The starting design was a nanobody set against a largely helical patch of a STAS domain-containing protein from Actinocrinis sp. All structures and binding effects described here came from computation, and none was measured.

Target sequence: MERFEVGVGPAEEGDRVVTVRGELDLAAADQLWETIEPLLLPGTLVVLDGMDMTFLDSSGLRVLLQAHKRAESEGAVFRIVAPQQAVQRVLDLAGAAGYLQMRDDVPSALAG

Starting nanobody: EVQLVESGGGLVQAGGSLRLSCVASGIINDDNIMAWYRQPPGNERDWVATIWRDWTFYADSVKGRFTVSRDNAKNTLYLQMNSLEPEDTATYYCWDLDRDIWGQGTLVTVSS

The two are predicted to dock like this:
Amino acid sequence: MERFEVGVGPAEEGDRVVTVRGELDLAAADQLWETIEPLLLPGTLVVLDGMDMTFLDSSGLRVLLQAHKRAESEGAVFRIVAPQQAVQRVLDLAGAAGYLQMRDDVPSALAG
Amino acid sequence: EVQLVESGGGLVQAGGSLRLSCVASGIINDDNIMAWYRQPPGNERDWVATIWRDWTFYADSVKGRFTVSRDNAKNTLYLQMNSLEPEDTATYYCWDLDRDIWGQGTLVTVSS
Repeated sequence: MERFEVGVGPAEEGDRVVTVRGELDLAAADQLWETIEPLLLPGTLVVLDGMDMTFLDSSGLRVLLQAHKRAESEGAVFRIVAPQQAVQRVLDLAGAAGYLQMRDDVPSALAG
Repeated sequence: EVQLVESGGGLVQAGGSLRLSCVASGIINDDNIMAWYRQPPGNERDWVATIWRDWTFYADSVKGRFTVSRDNAKNTLYLQMNSLEPEDTATYYCWDLDRDIWGQGTLVTVSS
């Protein structure tokens, strides 16, 4: 019974899927950043698969913002799938639809 | 208990400028995620800008015209609004994501 899990899927020509399950909060933030940071390389696409991400707070949001800015500076693309309502509420309050690359599902995030 | 108080609103002609302030009654620092929202008459609150550390994010409708900044020594968040248009008429609110608190708002009216 794990409150937070992160995994990295198989690579395909510079595409990487990072799967997040559970609560993205202060306790999980460093682990997620350490997983994402090395993947944000020039010409790559990193998709955060948060279909099973059930909670987001300001600590988690900071990781998403940092990944977005790092992707911009490195010439990578960072896209986020996070459909659960509790997570969407935090993202909406932060205005994330205006600057983060959100997608409805992983196939959409991979396609562009 | 922390409170946010916006000020600097008023009546201005199209093409003009205003600077809004949001003073916090408690300490704010670079790690706080803070934002400006606006509520046009008869409409929902719309996201305007977010600041975290040195990173700023803007709604497409205000990019290039508005600048968010903060002065941590004064516990104050600013919104510099240039090239104002009648569509910018709204009550402007500041928001502290970490504390989940809003100010009372300051009215900006842009006449043609």

Residues were numbered sequentially along each chain, without an antibody numbering scheme. The binder's CDR1 and CDR3 met the target's Ser58, Leu61 and Arg62, with Trp95 of CDR3 resting on target Leu93. CDR2 lay along target Arg62, Leu65, Gln66 and Lys69 and reached Ala94 and Tyr99. Framework residues Tyr37 and Trp47 covered parts of the target stretch from Asp92 to Tyr99. This design served as the first lead.

The first variant modeled was p.Asp98Tyr, and it appeared to impair binding severely. In CDR3, Asp98 had hydrogen-bonded to target Ser58 and formed a salt bridge with target Arg62. With tyrosine, no reliable binding arrangement emerged. Exchanging a compact carboxylate for a large neutral ring presumably removed an important charge pairing.

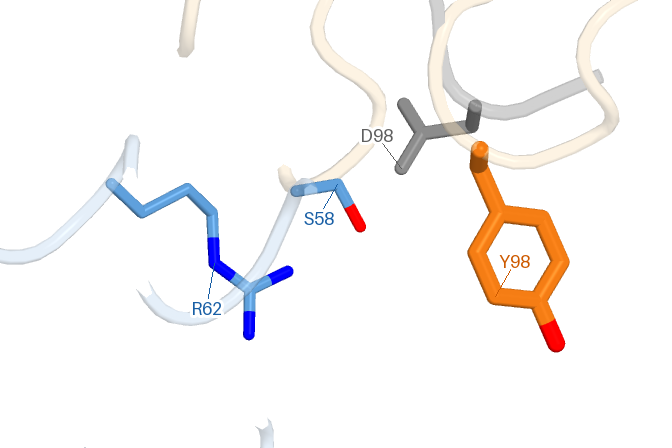
Position of p.Asp98Tyr near target Ser58 and Arg62, with the old side chain gray, the new one orange and target residues blue. In every panel, a dashed line is a polar contact in that particular model; the text follows the consensus of the predictions, so the two can differ.

With p.Ile33Tyr, binding dropped sharply, per the model. Ile33 in CDR1 had nestled against target Leu61 and Arg62, whereas the tyrosine variant could not be placed with confidence. The site may have lacked room for a long ring with a polar tip.

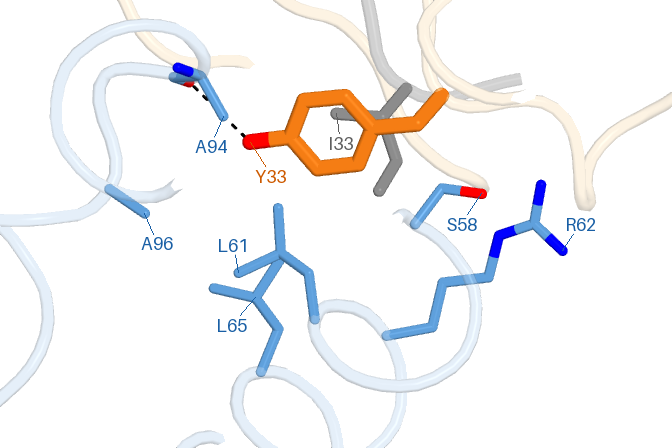
Close-up of p.Ile33Tyr with target Ser58, Leu61, Arg62 and Leu65.

For p.Trp55Ile together with p.Phe57Trp, the takeaway was improved predicted binding. Both lay in CDR2. Trp55 had leaned on target Gln66 and Lys69, and the smaller isoleucine met Lys69 and Tyr99. Phe57 had touched target Leu65, Lys69 and Tyr99. The new tryptophan gave up Lys69, added Gly95 and Ala96, and hydrogen-bonded to the backbone of Ala94 and Gly95.

Elsewhere, binder Trp47 gained a hydrogen bond to the target Ala94 backbone, and binder Asp54 formed a salt bridge with target Lys69, while binder Asp31 lost its bridge to target Arg62. Shifting the bulk from position 55 to 57 plausibly improved the fit, though neither replacement could be credited alone. The pair entered the current lead.

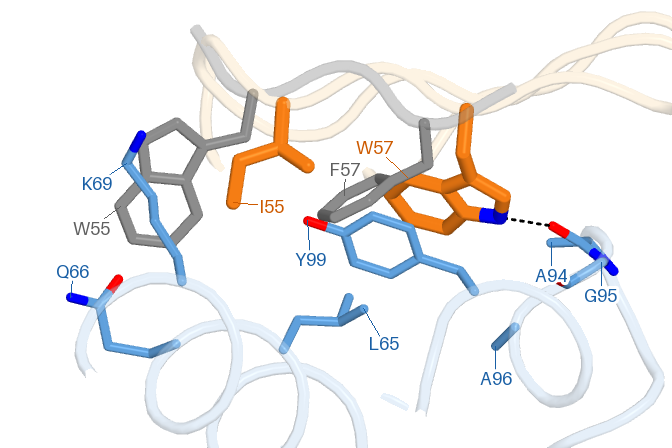
Close-up of p.Trp55Ile and p.Phe57Trp with target Leu65, Gln66, Lys69, Ala94, Gly95, Ala96 and Tyr99.

The p.Asp54Tyr variant was expected to bind better than the current lead. At this CDR2 position, the salt bridge to target Lys69 gave way to a hydrogen bond and close contact with the same lysine. Binder Leu97 picked up target Ala94, and binder Trp47 lost its hydrogen bond to that residue. Exposed salt bridges often contribute little, so a larger, uncharged side chain may have suited this spot better. Tyr54 was carried forward.

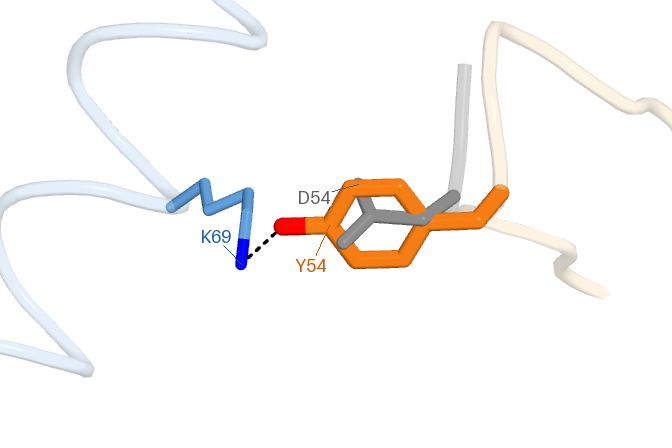
Close-up of p.Asp54Tyr with target Lys69.

The computed verdict on p.Leu97Met was beneficial. Leu97 in CDR3 had touched target Ser58 and Ala94, while methionine kept Ser58 and reached Leu61 instead of Ala94. Its flexible, unbranched chain probably settled more easily against that hydrophobic helix residue. Met97 joined the current lead.

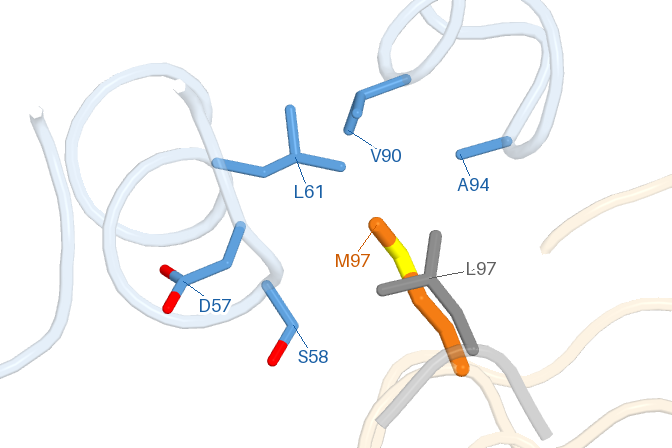
Close-up of p.Leu97Met with target Ser58, Leu61, Val90 and Ala94.

Modeled next were p.Tyr54Phe and p.Trp57Tyr together, and they appeared to leave binding about the same. Phe54 lacked the hydroxyl that had bonded to target Lys69 and made no lasting contact. Tyr57 covered the same target residues as tryptophan and kept the backbone hydrogen bond to Ala94, losing the one to Gly95. Binder Asp31 regained its salt bridge with target Arg62, and binder Ile55 reached target Leu65. A close approach between binder Arg53 and target Lys69, both positive, also disappeared. These shifts may have offset the losses, and the lead was unchanged.

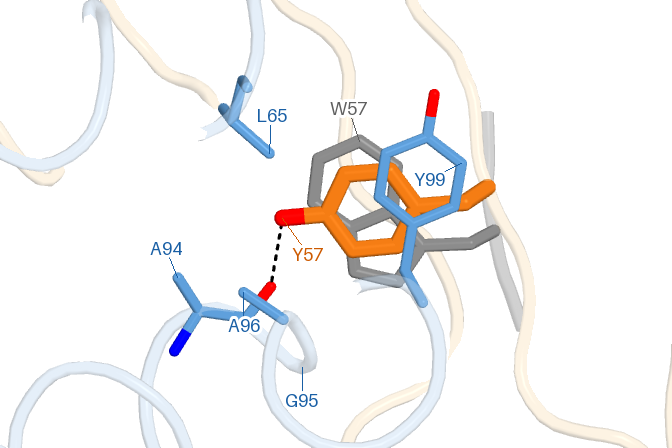
Close-up of p.Trp57Tyr with target Leu65, Ala94, Gly95, Ala96 and Tyr99.

When p.Trp52Thr and p.Met97His were tried together, binding fell steeply, per the model. Trp52 in CDR2 had spanned target Arg62, Leu65 and Gln66, and Met97 had lain against target Ser58 and Leu61. The variant found no dependable orientation. Threonine offered far less surface, and histidine put a polar ring beside a leucine, so either or both could have been responsible.

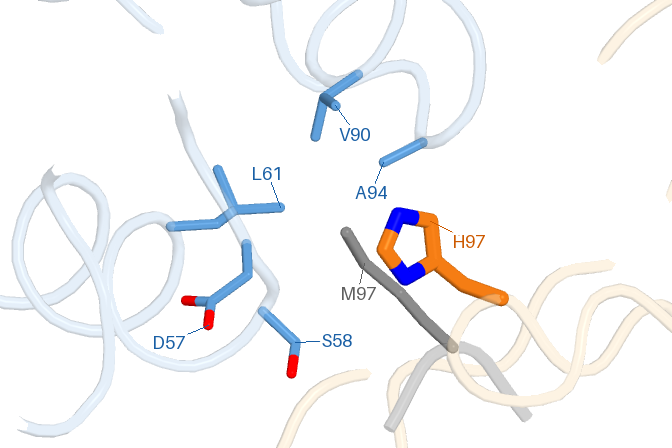
Close-up of p.Met97His with target Ser58, Leu61, Val90 and Ala94.

The takeaway for p.Tyr54Phe alone was that predicted binding held steady. The hydrogen bond to target Lys69 again vanished, with no stable contact in its place. That bond therefore seemed dispensable and was unlikely to explain the earlier gain over aspartate. The lead kept Tyr54.

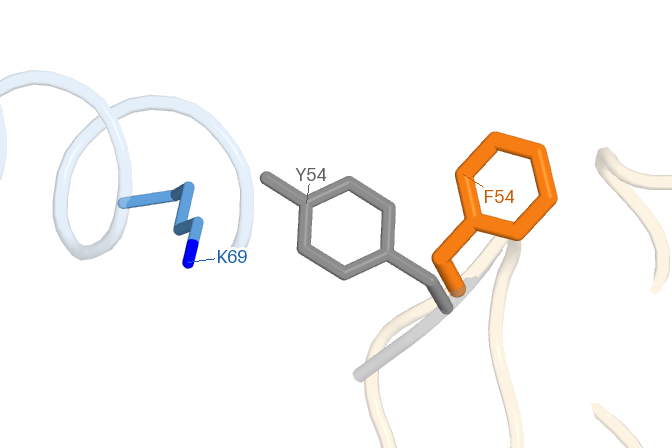
Close-up of p.Tyr54Phe with target Lys69.

The p.Thr50Asn variant was predicted to bind far worse. Like Thr50 in CDR2, asparagine hydrogen-bonded to the backbone of target Ala94. Binder Met97 gained contact with Ala94, but binder Trp47 lost it, and binder Asp31 no longer rested against target Arg62. These changes did not readily explain so large a drop. Threonine's short, branched shape may have mattered as much as its hydrogen bond.

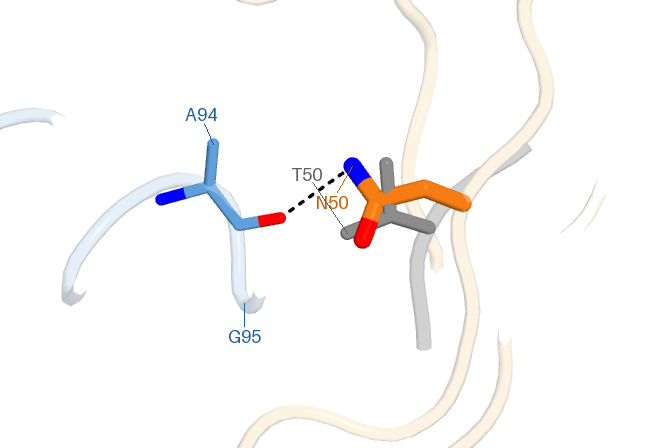
Close-up of p.Thr50Asn with target Ala94 and Gly95.

For p.Ile55Val, the computed verdict was inconsequential. The shorter side chain stayed against target Tyr99 but no longer reached Lys69, while binder Ile33 gained contact with target Leu65. A small branched hydrophobe seemed sufficient here, and Ile55 stayed in the lead.

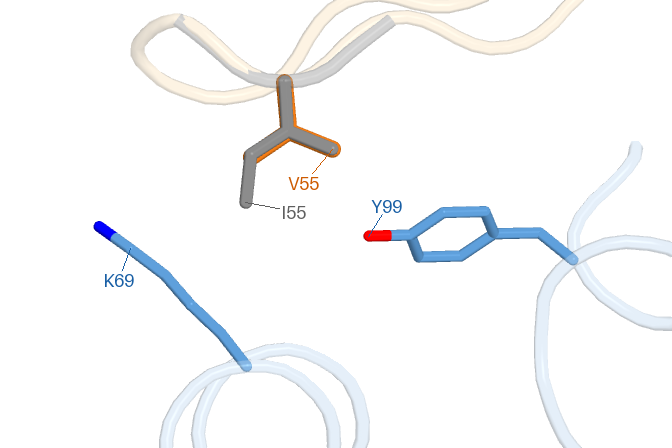
Close-up of p.Ile55Val with target Lys69 and Tyr99.

The replacement p.Ile33Phe was modeled, and it appeared to impair binding. Phenylalanine kept isoleucine's contacts with target Leu61 and Arg62 and added Ser58 and Leu65, and binder Asp31 recovered its salt bridge to Arg62. The added contacts did not account for the decline. As with tyrosine, a rigid ring may have crowded a site better sized for isoleucine.

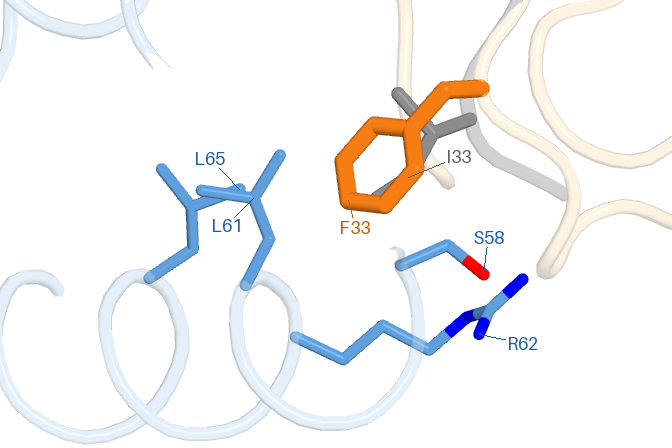
Close-up of p.Ile33Phe with target Ser58, Leu61, Arg62 and Leu65.

On trying p.Thr50Met, predicted binding dropped a long way. Methionine touched target Ala94 but lost threonine's hydrogen bond to its backbone. As with asparagine, binder Trp47 came away from Ala94, and binder Asp31 stopped resting against target Arg62. Since a polar and a nonpolar replacement fared alike, the likelier common cause was a longer side chain in a tight space.

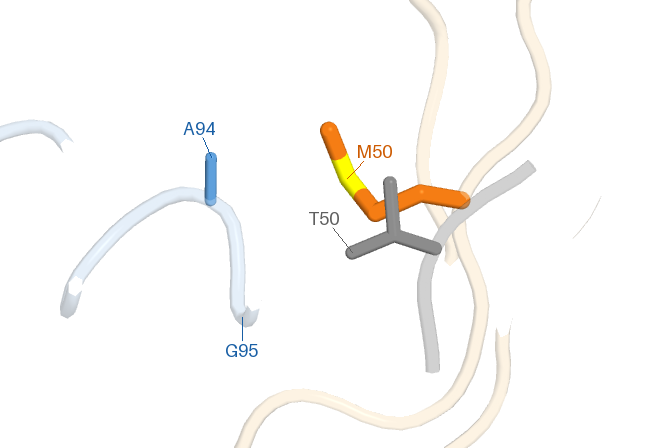
Close-up of p.Thr50Met with target Ala94 and Gly95.

Here the takeaway for p.Ile55Trp with p.Trp57Tyr was a large deterioration in predicted binding. Trp55 kept isoleucine's contact with target Lys69 but lost Tyr99. Tyr57 touched only target Lys69 and Tyr99, giving up Leu65, Gly95, Ala96 and the backbone hydrogen bonds. New contacts from binder Tyr37 to the target Asp92 backbone and from binder Trp47 to target Tyr99 did not compensate. Tyr57 had been tolerated beside Ile55, so the bulky neighbor may have displaced it, although p.Ile55Trp was not tested alone.

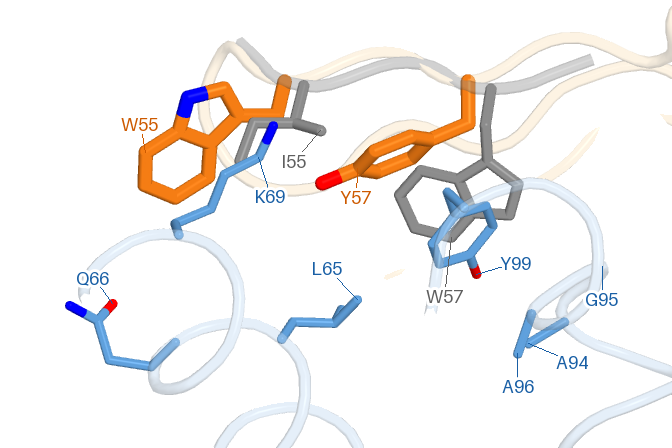
Close-up of p.Ile55Trp and p.Trp57Tyr with target Leu65, Lys69, Ala94, Gly95, Ala96 and Tyr99.

The variant combining p.Trp52Phe and p.Tyr54Leu was expected to bind about as well as the current lead. Phe52 retained target Arg62 and Leu65 but fell short of Gln66. Leu54 lost the hydrogen bond to target Lys69 and held no persistent contact, and binder Asp31 stopped leaning on Arg62. A smaller ring at position 52 apparently still covered the important part of the helix. Neither replacement was adopted.

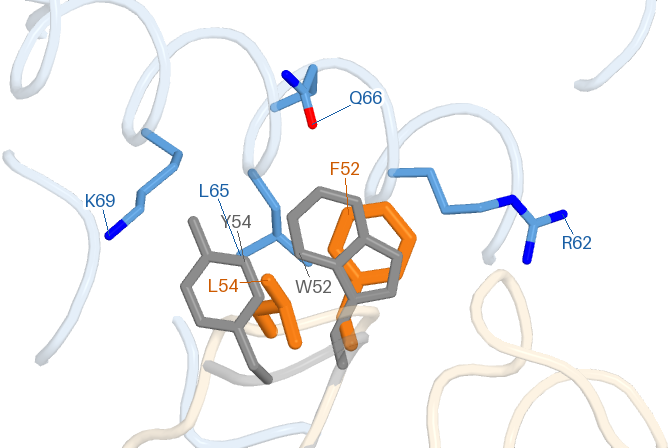
Close-up of p.Trp52Phe and p.Tyr54Leu with target Arg62, Leu65, Gln66 and Lys69.

Assessed again, now on the current lead, p.Ile33Tyr received a strongly detrimental computed verdict. Where isoleucine had fitted against target Leu61 and Arg62, tyrosine once more left the complex without a trustworthy arrangement. It fared worse than phenylalanine, suggesting that the hydroxyl added further crowding or an unsatisfied polar group.

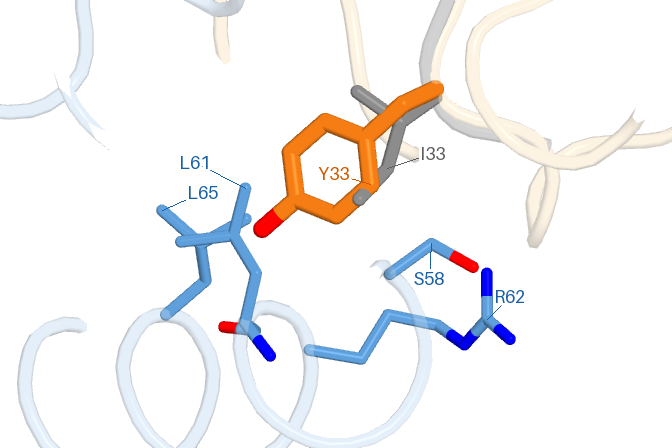
Close-up of p.Ile33Tyr, laid onto the earlier design's pose, with target Ser58, Leu61, Arg62 and Leu65.

Modeled on its own, p.Tyr54Leu appeared to leave binding unaffected. Leucine gave up the hydrogen bond to target Lys69 and formed nothing durable instead. Neither the hydroxyl nor the ring seemed necessary, so the earlier gain may have come largely from removing aspartate. Tyr54 was retained.

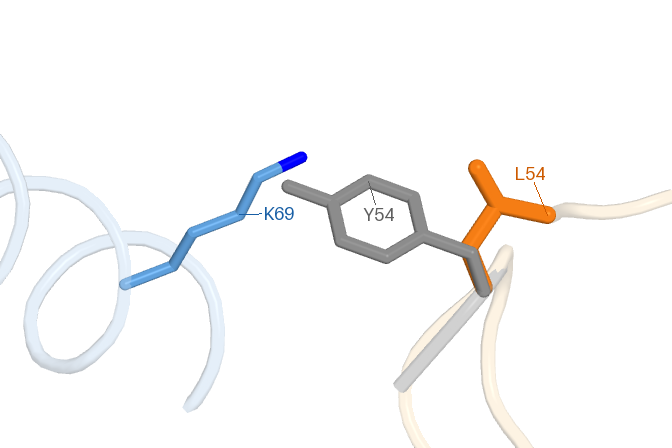
Close-up of p.Tyr54Leu with target Lys69.

The best design overall carried p.Asp54Tyr, p.Trp55Ile, p.Phe57Trp and p.Leu97Met. It was predicted to bind far better than the start, with a confidently modeled interface.

Final nanobody: EVQLVESGGGLVQAGGSLRLSCVASGIINDDNIMAWYRQPPGNERDWVATIWRYITWYADSVKGRFTVSRDNAKNTLYLQMNSLEPEDTATYYCWDMDRDIWGQGTLVTVSS

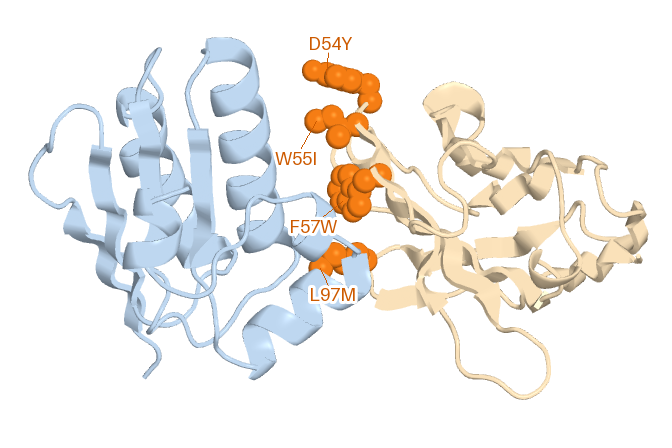
The whole final complex, with the target pale blue, the binder pale orange and side chains differing from the start as orange spheres.

The predictions favored a binder that covered the target helix from Ser58 to Lys69 while hydrogen-bonding to the backbone around Leu93, Ala94 and Gly95. Along the helix, they favored aspartate at binder position 98 for target Ser58 and Arg62, isoleucine at 33 and methionine at 97 against target Leu61, and an aromatic ring at 52 across target Arg62 and Leu65. Facing the target backbone, they favored threonine at 50 and tryptophan, or possibly tyrosine, at 57, with isoleucine or valine beside it at 55. Position 54 accepted tyrosine, phenylalanine or leucine. Binder Asp31, Tyr37, Trp47 and Trp95 also contacted the target but were never varied.

The predictions disfavored rings at binder position 33, longer side chains at 50, tyrosine at 98 and aspartate at 54. They also argued against pairing Thr52 with His97, or Trp55 with Tyr57. Across this surface, side chains of the right size and shape appeared to matter more than simply adding contacts.